User: What surface does this antibody Fv cover on its target, a bacterial HTH hxlR-type domain-containing protein?

Target: MLNANCPSREILKRITSRWGVLVLIALSNETLRFSALRRKIGGVSEKMLAQTLQNLEEDGFIERIAYPVVPPHVEYKLTPLGKEAQEQVEGLALWLEENLHRIMEKRQQRAAS

Starting Fv: VH: QVQLQESGPGLVKPSETLSLTCTVSGFFAINVDWHWVRQAPGKGLEWLGVIYHGGGTDYNTPFTSRLTISVDTSKNQFSLKLSSVTAADTAVYYCARELFGVIDHWGQGTLVTVSS VL: EIVLTQSPDFQSVTPKEKVTITCRASQSLDDGLHWYQQKPDQSPKLLIKHVSKLLSGIPSRFSGSGSGTDFTLTINSLEAEDAATYYCQQSKRLPRTFGQGTKLEIK

A model of the two together, with the target as the first chain:
């Protein structure tokens, strides 16, 4: 991310956004409709989730599946590229779990000053 | 690391409410989901439902009218209430953790018998 | 809902034999298929996640394979301690579902 106008910088922002991260995690090996995804994430408005899904779909990380039925049925899943991105997010979360004691120790040292 | 332990009455009368608590110890990864699964004696595993980190729930279709899953974060506990029980609800009840889409830890299970 | 059908329901096996358990799904699962071992009077234990990823501490004689709707758990050289009931479980859709189980006994 060395160029302010670089497409990778915009994509990184979307992936690392609060809702972008949570959508990628929630769809880990799952196919979910909008309402189920919103329940799983929690605390997200319909508008914000819809925008997040649109952005991730535009970037090729998720697939929107519209079934030809009445009433309309729509689901979301990770694409292969989206699964690769999710695995990077998962790796960061797992690293944090393993190292939280080191981080909390530093925070405790600062609080004592 | 993560340990889960079910607790609650082992005997419940028909038509009453089965109430169980899962106490969780150990450290959590980001956005962990909590499940209840049961197993009738000599039978297979039946998924009951999940409560998500954000407090939302999803229940298996046969239980949507009878099942409530809730969380008490101050006690590191989540709970199951199953109303209007019958002998068919006699089972070992397991609580379980889901991390990154996979149930990776289970409690030891607690037998609940529904009998007069 | 996604139905998982295991085969066989029961198998009596001799130590050191190769054992194959199959799981057929009513819909394609991608990598959302996992295997559990349950010994008598114990809770289930995760063996393999995402079709083929063996958990740390699980003996290498266990392996998983498959794709689409057809999945296989293999025990290359059966040990006496492997006598248990094995379940496949899918995480692709709600509700979560399990196979009916495959019970392995030692001859």
């Amino acid at each position: 991310m060395l160029n302010a106008n670089c497409p990778s910088r915009e994509i990184l922002k979307r992936i690392t956004s609060r809702w972008g991260v949570l959508v990628l995690i929630a769809l880990s090996n799952e196919t979910l409709r909008f309402s189920a995804l919103r329940r799983k994430i929690g605390g997200v408005s319909e508008k914000m989730l819809a925008q997040t899904l649109q952005n991730l779909e535009e970037d090729g990380f998720i697939e929107r599946i519209a079934y030809p039925v009445v009433p309309p049925h729509v689901e979301y899943k990770l694409t292969p590229l989206g699964k690769e991105a999710q695995e990077q997010v998962e790796g960061l979360a797992l690293w944090l779990e393993e190292n939280l004691h080191r981080i909390m120790e530093k925070r405790q040292q600062r609080a004592a000053s | 690391q993560v340990q889960l332990q079910e607790s609650g009455p082992g005997l419940v009368k028909p038509s009453e409410t089965l109430s169980l608590t899962c106490t969780v110890s150990g450290f959590f990864a980001i956005n962990v989901d909590w499940h209840w699964v049961r197993q009738a004696p000599g039978k297979g595993l039946e998924w009951l439902g999940v409560i998500y980190h954000g407090g939302g729930t999803d229940y298996n279709t046969p239980f949507t009218s009878r099942l409530t899953i809730s969380v008490d974060t101050s006690k590191n506990q989540f709970s199951l209430k199953l109303s209007s029980v019958t002998a068919a609800d006699t089972a070992v009840y397991y609580c379980a953790r889901e991390l990154f889409g996979v149930i990776d830890h289970w409690g030891q299970g607690t037998l609940v018998t529904v009998s007069s | 809902e996604i139905v998982l059908t295991q085969s066989p329901d029961f198998q009596s096996v001799t130590p050191k034999e190769k054992v194959t358990i199959t799981c057929r799904a009513s819909q394609s699962l991608d990598d959302g298929l996992h295997w559990y071992q349950q010994k008598p009077d114990q809770s289930p234990k995760l063996l393999i996640k995402h079709v083929s990823k063996l958990l740390s501490g699980i003996p290498s004689r266990f392996s998983g394979s498959g794709s689409g709707t057809d999945f296989t758990l293999t025990i290359n050289s059966l040990e006496a301690e492997d006598a248990a009931t094995y379940y496949c479980q899918q995480s692709k859709r709600l509700p979560r579902t399990f196979g009916q189980g495959t019970k392995l006994e030692i001859k």

Model: It covers a nonpolar helical patch around target I25, A93 and L94, flanked by acidic E90 and E97. It also reaches a polar loop at S28 to T31 and the basic pair R39 and K40. Antibody residues are marked heavy or light and numbered sequentially along each chain, while unmarked residues are the target's. All structures and effects of swaps here come from computational prediction, not measurement. Each mutant is compared with the parent, the best design so far.

User: What do heavy A29->Y, I30->V and D58->Q do?

Model: The mutant ranks worse and is dropped. In the parent, heavy A29 grazes E97, heavy I30 rests on A93, and heavy D58 forms a salt bridge with R39. Losing that charge or adding bulk could hurt, but the mutant's placement is too uncertain to say.

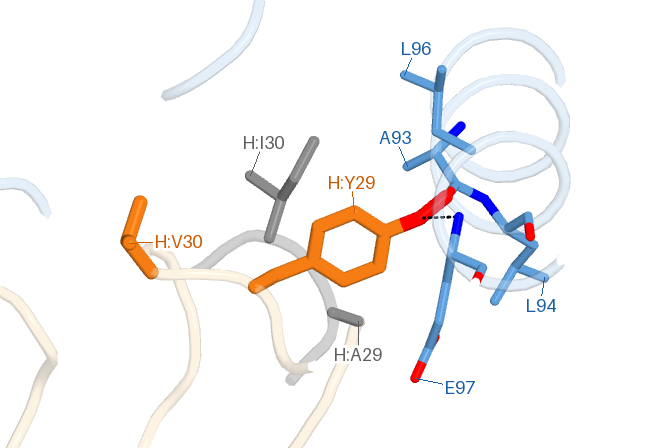
Heavy A29->Y and I30->V near target A93 and E97, with old side chains gray, new ones orange and target residues blue. Each close-up shows one of several predicted models, with close polar atoms joined by dashes; the text counts only contacts that most of the models share.

User: And heavy A29->S alone?

Model: It ranks about level, so the parent stays. Serine only brushes E97, as alanine does. A few contacts elsewhere lapse, including heavy I30 against A93, at no evident cost.

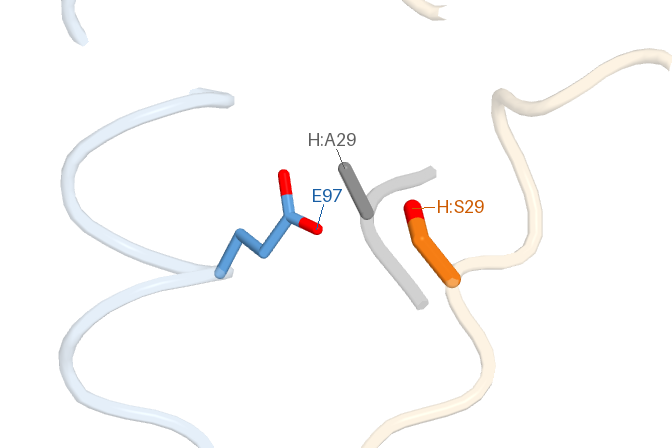
Heavy A29->S beside target E97.

User: What about heavy A29->R, I30->L, Y52->E and F100->H?

Model: This mutant underperforms badly in silico and cannot be placed reliably. The parent's heavy F100 nestles among I25, E90, A93 and L94, while heavy Y52 lies against R39 and K40. The more polar histidine may suit the nonpolar patch poorly, though any of the four swaps could contribute.

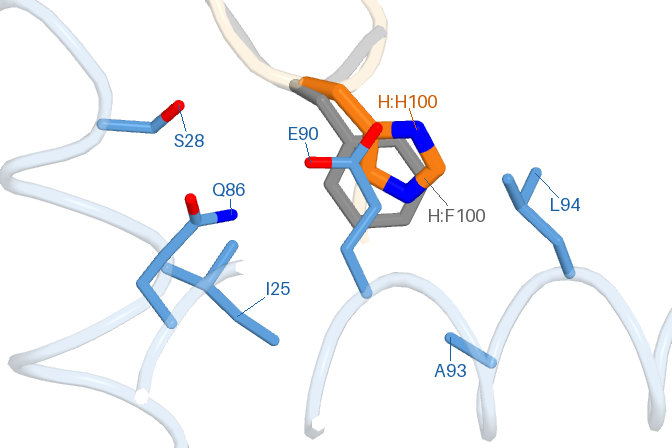
Heavy F100->H laid onto the parent's pose, among target I25, E90, A93 and L94.

User: How do heavy A29->F and G101->E fare with light L94->D?

Model: They are predicted to be severely damaging, and no dependable arrangement emerges. Heavy G101 sits at the edge of S28 and N29, whereas light L94 has no stable contact. Glutamate might crowd the target loop or repel E30, but that is conjecture.

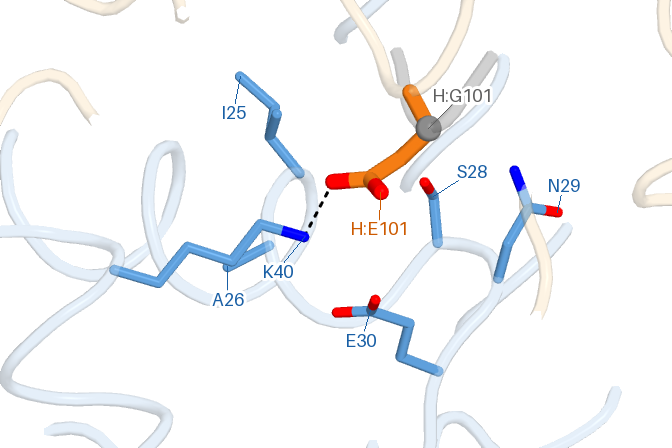
Heavy G101->E near target S28, N29 and E30.

User: Suppose heavy N31->F, H53->Y and G56->A join light K92->L?

Model: The ranking hardly moves, and the parent remains. Heavy F31 settles against V21, L22 and I25, heavy A56 meets R39, and heavy Y53 skims K40 and I41. However, light 92 loses its backbone hydrogen bond to T31, and heavy E98 its salt bridge with K40. Gains and losses may cancel.

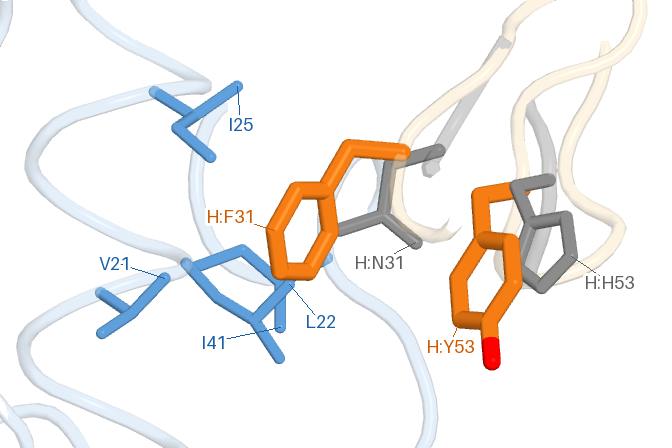
Heavy N31->F and H53->Y with target V21, L22, I25 and I41.

User: What does heavy N31->F do by itself?

Model: It ranks higher and becomes the parent. Asparagine scarcely reaches L22 and I25, while phenylalanine presses against both and takes over A93 from heavy I30. The ring probably helps by covering nonpolar surface that a small amide leaves exposed.

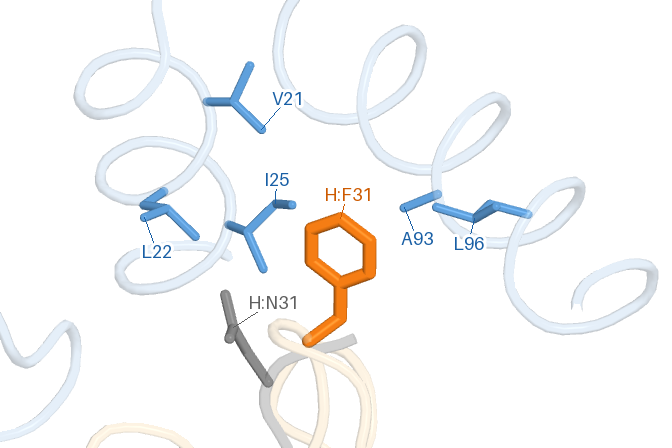
Heavy N31->F with target L22, I25 and A93.

User: And heavy Y52->H, G56->Q, R97->N and F100->N?

Model: That mutant ranks far lower, with no trustworthy geometry. The swaps remove the heavy F100 ring and the charge that heavy R97 pairs with E97 in the parent. Both are plausible causes, as are the two changes near R39.

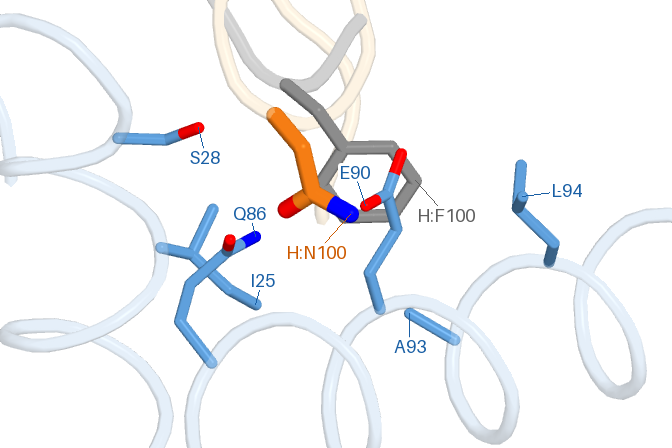
Heavy F100->N among target I25, E90, A93 and L94.

User: What about heavy A29->S with light G32->S and L55->V?

Model: These are predicted to be tolerated, without a gain, and are not kept. Two faint contacts become hydrogen bonds, heavy S29 to E97 and light S32 to the N29 backbone. Light 55 stays out of steady contact, and heavy F100 loses its backbone bond to S28.

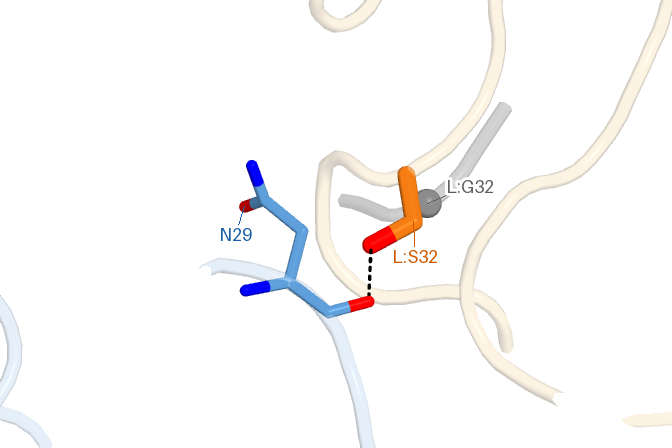
Light G32->S beside target N29.

User: How about heavy V32->L, G54->I, F100->R and G101->M?

Model: The mutant underperforms in silico and is set aside. The antibody shifts, with heavy I54 against L22, A26, K40 and I41, heavy M101 against N29 and E30, and heavy 32 still uninvolved. Heavy R100 gains a salt bridge with E90 but gives up phenylalanine's packing, and salt bridges to E97 and K77 disappear. The new contacts apparently cannot repay those losses.

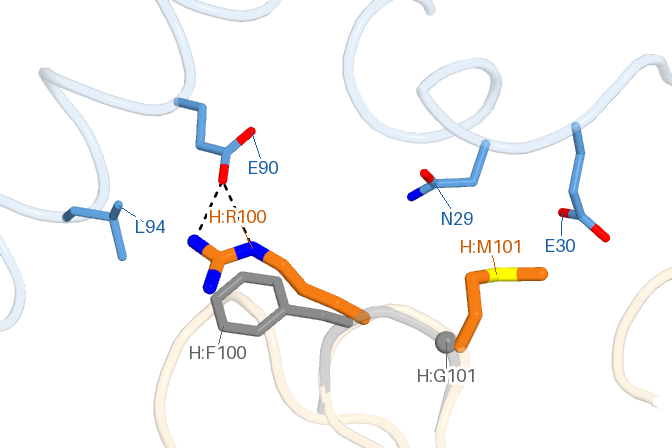
Heavy F100->R and G101->M near target N29, E30, E90 and L94, with the parent laid onto the new pose.

User: What does light H34->Y do?

Model: It ranks much like the parent, which stays. Histidine hydrogen-bonds to N29 and tyrosine only grazes it, so this particular bond seems dispensable.

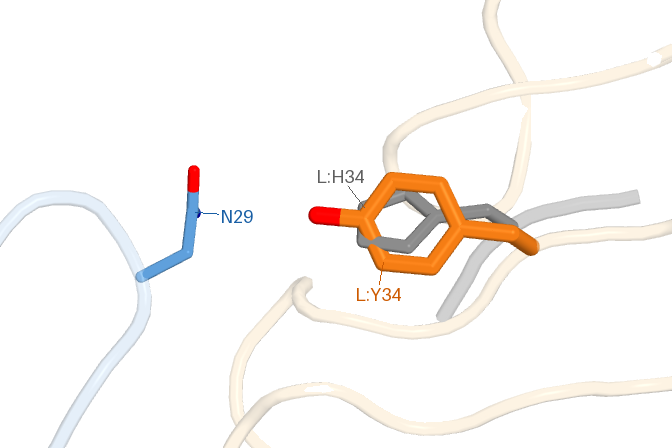
Light H34->Y beside target N29.

User: And heavy L99->R with light G32->S and K92->L?

Model: This mutant outperforms the parent in silico and replaces it. Heavy L99 hardly reaches L94, whereas arginine forms a salt bridge with E97, taking over from heavy R97. Light S32 adds hydrogen bonds to N29, including its backbone, and light L92 keeps the backbone bond to T31. Better pairing with these polar groups may explain the gain, but no swap is isolated.

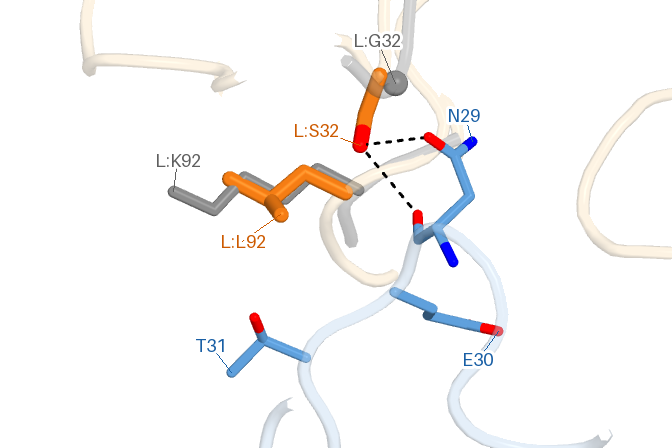
Light K92->L and G32->S with target N29, E30 and T31.

User: What does heavy A29->S do in this parent?

Model: It is predicted to be neutral, so alanine stays. Serine turns a glancing contact with E97 into a hydrogen bond, but heavy I30 loses its own backbone bond there and its contact with A93, which looks like an even trade.

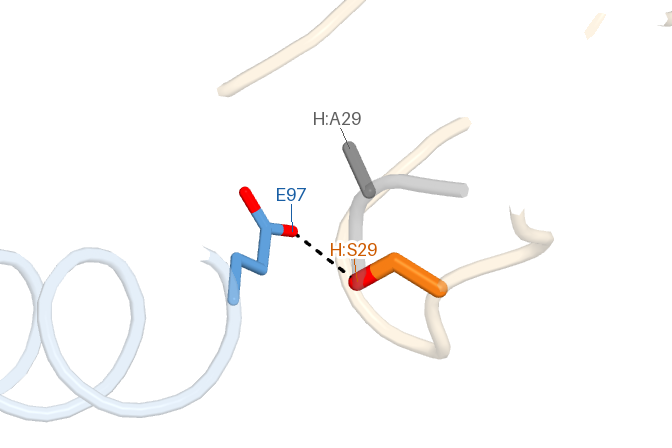
Heavy A29->S beside target E97, with the parent laid onto the new pose.

User: How do heavy D33->T, G56->A and D58->E fare with light V51->A?

Model: Together they are predicted to be advantageous, and all carry forward. Heavy A56 leans on R39, which glycine only skims, and heavy E58 preserves the salt bridge to it. Heavy T33 gives up the salt bridge with K40, and light 51 still has no steady contact. A snugger fit around R39 is a possible reason, though heavy G56->A also appears in an earlier mutant that ranks level.

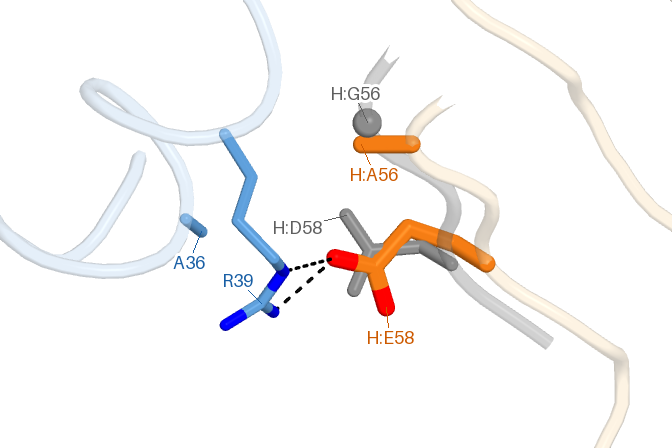
Heavy D58->E and G56->A with target A36 and R39.

User: What about heavy E58->Y and F100->Q with light S32->Y and L92->N?

Model: The mutant ranks much worse, and its position on the target is unresolved. It removes the charge facing R39, the ring on the nonpolar patch and the small hydroxyl side chain at N29, so the blame cannot be divided.

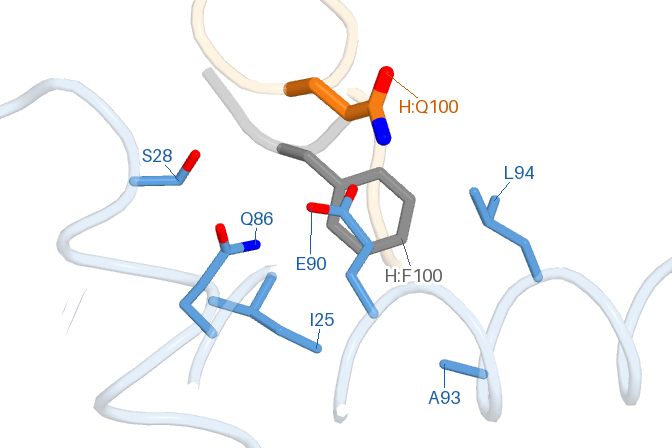
Heavy F100->Q among target I25, E90, A93 and L94.

User: And heavy F28->M and A29->S with light L29->I?

Model: The rank is essentially unchanged, and the parent stands. Heavy S29 gains a hydrogen bond to E97, while heavy I30 leaves L22. The other two positions have no lasting contact before or after.

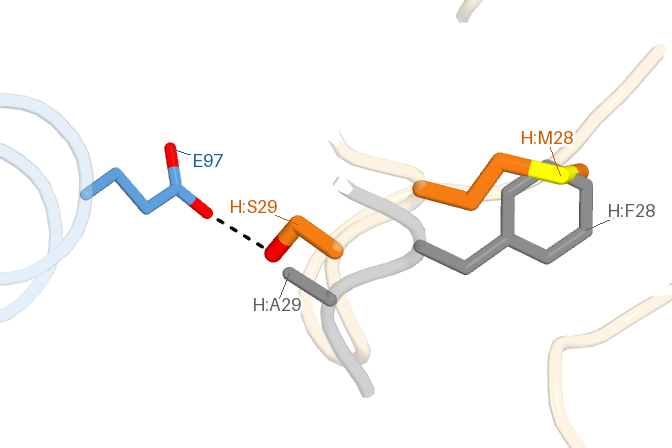
Heavy A29->S and F28->M with target E97.

User: Which design ranks best overall?

Model: The current parent, which ranks far higher than the start and has a confidently predicted interface. It carries heavy N31->F, D33->T, G56->A, D58->E and L99->R, plus light G32->S, V51->A and K92->L.

Final Fv: VH: QVQLQESGPGLVKPSETLSLTCTVSGFFAIFVTWHWVRQAPGKGLEWLGVIYHGGATEYNTPFTSRLTISVDTSKNQFSLKLSSVTAADTAVYYCARERFGVIDHWGQGTLVTVSS VL: EIVLTQSPDFQSVTPKEKVTITCRASQSLDDSLHWYQQKPDQSPKLLIKHASKLLSGIPSRFSGSGSGTDFTLTINSLEAEDAATYYCQQSLRLPRTFGQGTKLEIK

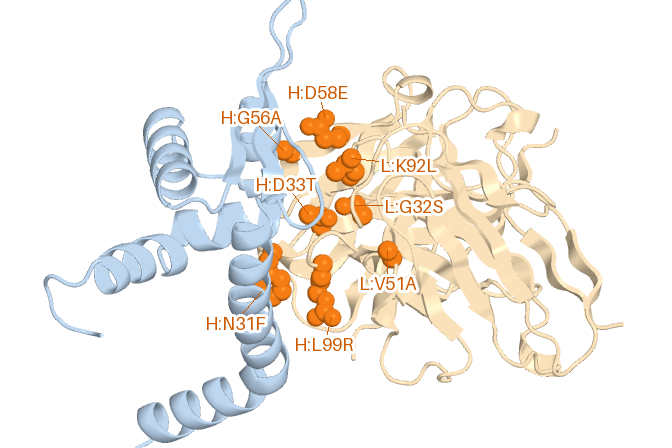
The final complex, with the target pale blue, the antibody pale orange and side chains that differ from the start as orange spheres.

User: So what does this target want from a binder?

Model: The predictions favor phenylalanine at heavy 31 and 100, covering the patch around I25 and A93. Heavy F31 is the only gain isolated by a single swap. Every mutant replacing heavy F100 with a polar or charged residue ranks lower, though always alongside other swaps.

Around that core, on the evidence of combined swaps, they favor arginine at heavy 99 for E97, a small nonpolar residue at heavy 56 and an acid at heavy 58 for R39, and serine at light 32 for N29. The modelled interface also keeps heavy Y52 against R39 and K40, the light 92 backbone bonded to T31, and light R93 and R96 paired with E75 and E30.

Large residues at heavy 29 or 101 appear only in lower-ranking combinations, so they are tentatively worth avoiding, as is losing the heavy F100 ring. An extra hydrogen bond is not enough in itself: serine at heavy 29 repeatedly reaches E97 with no predicted benefit.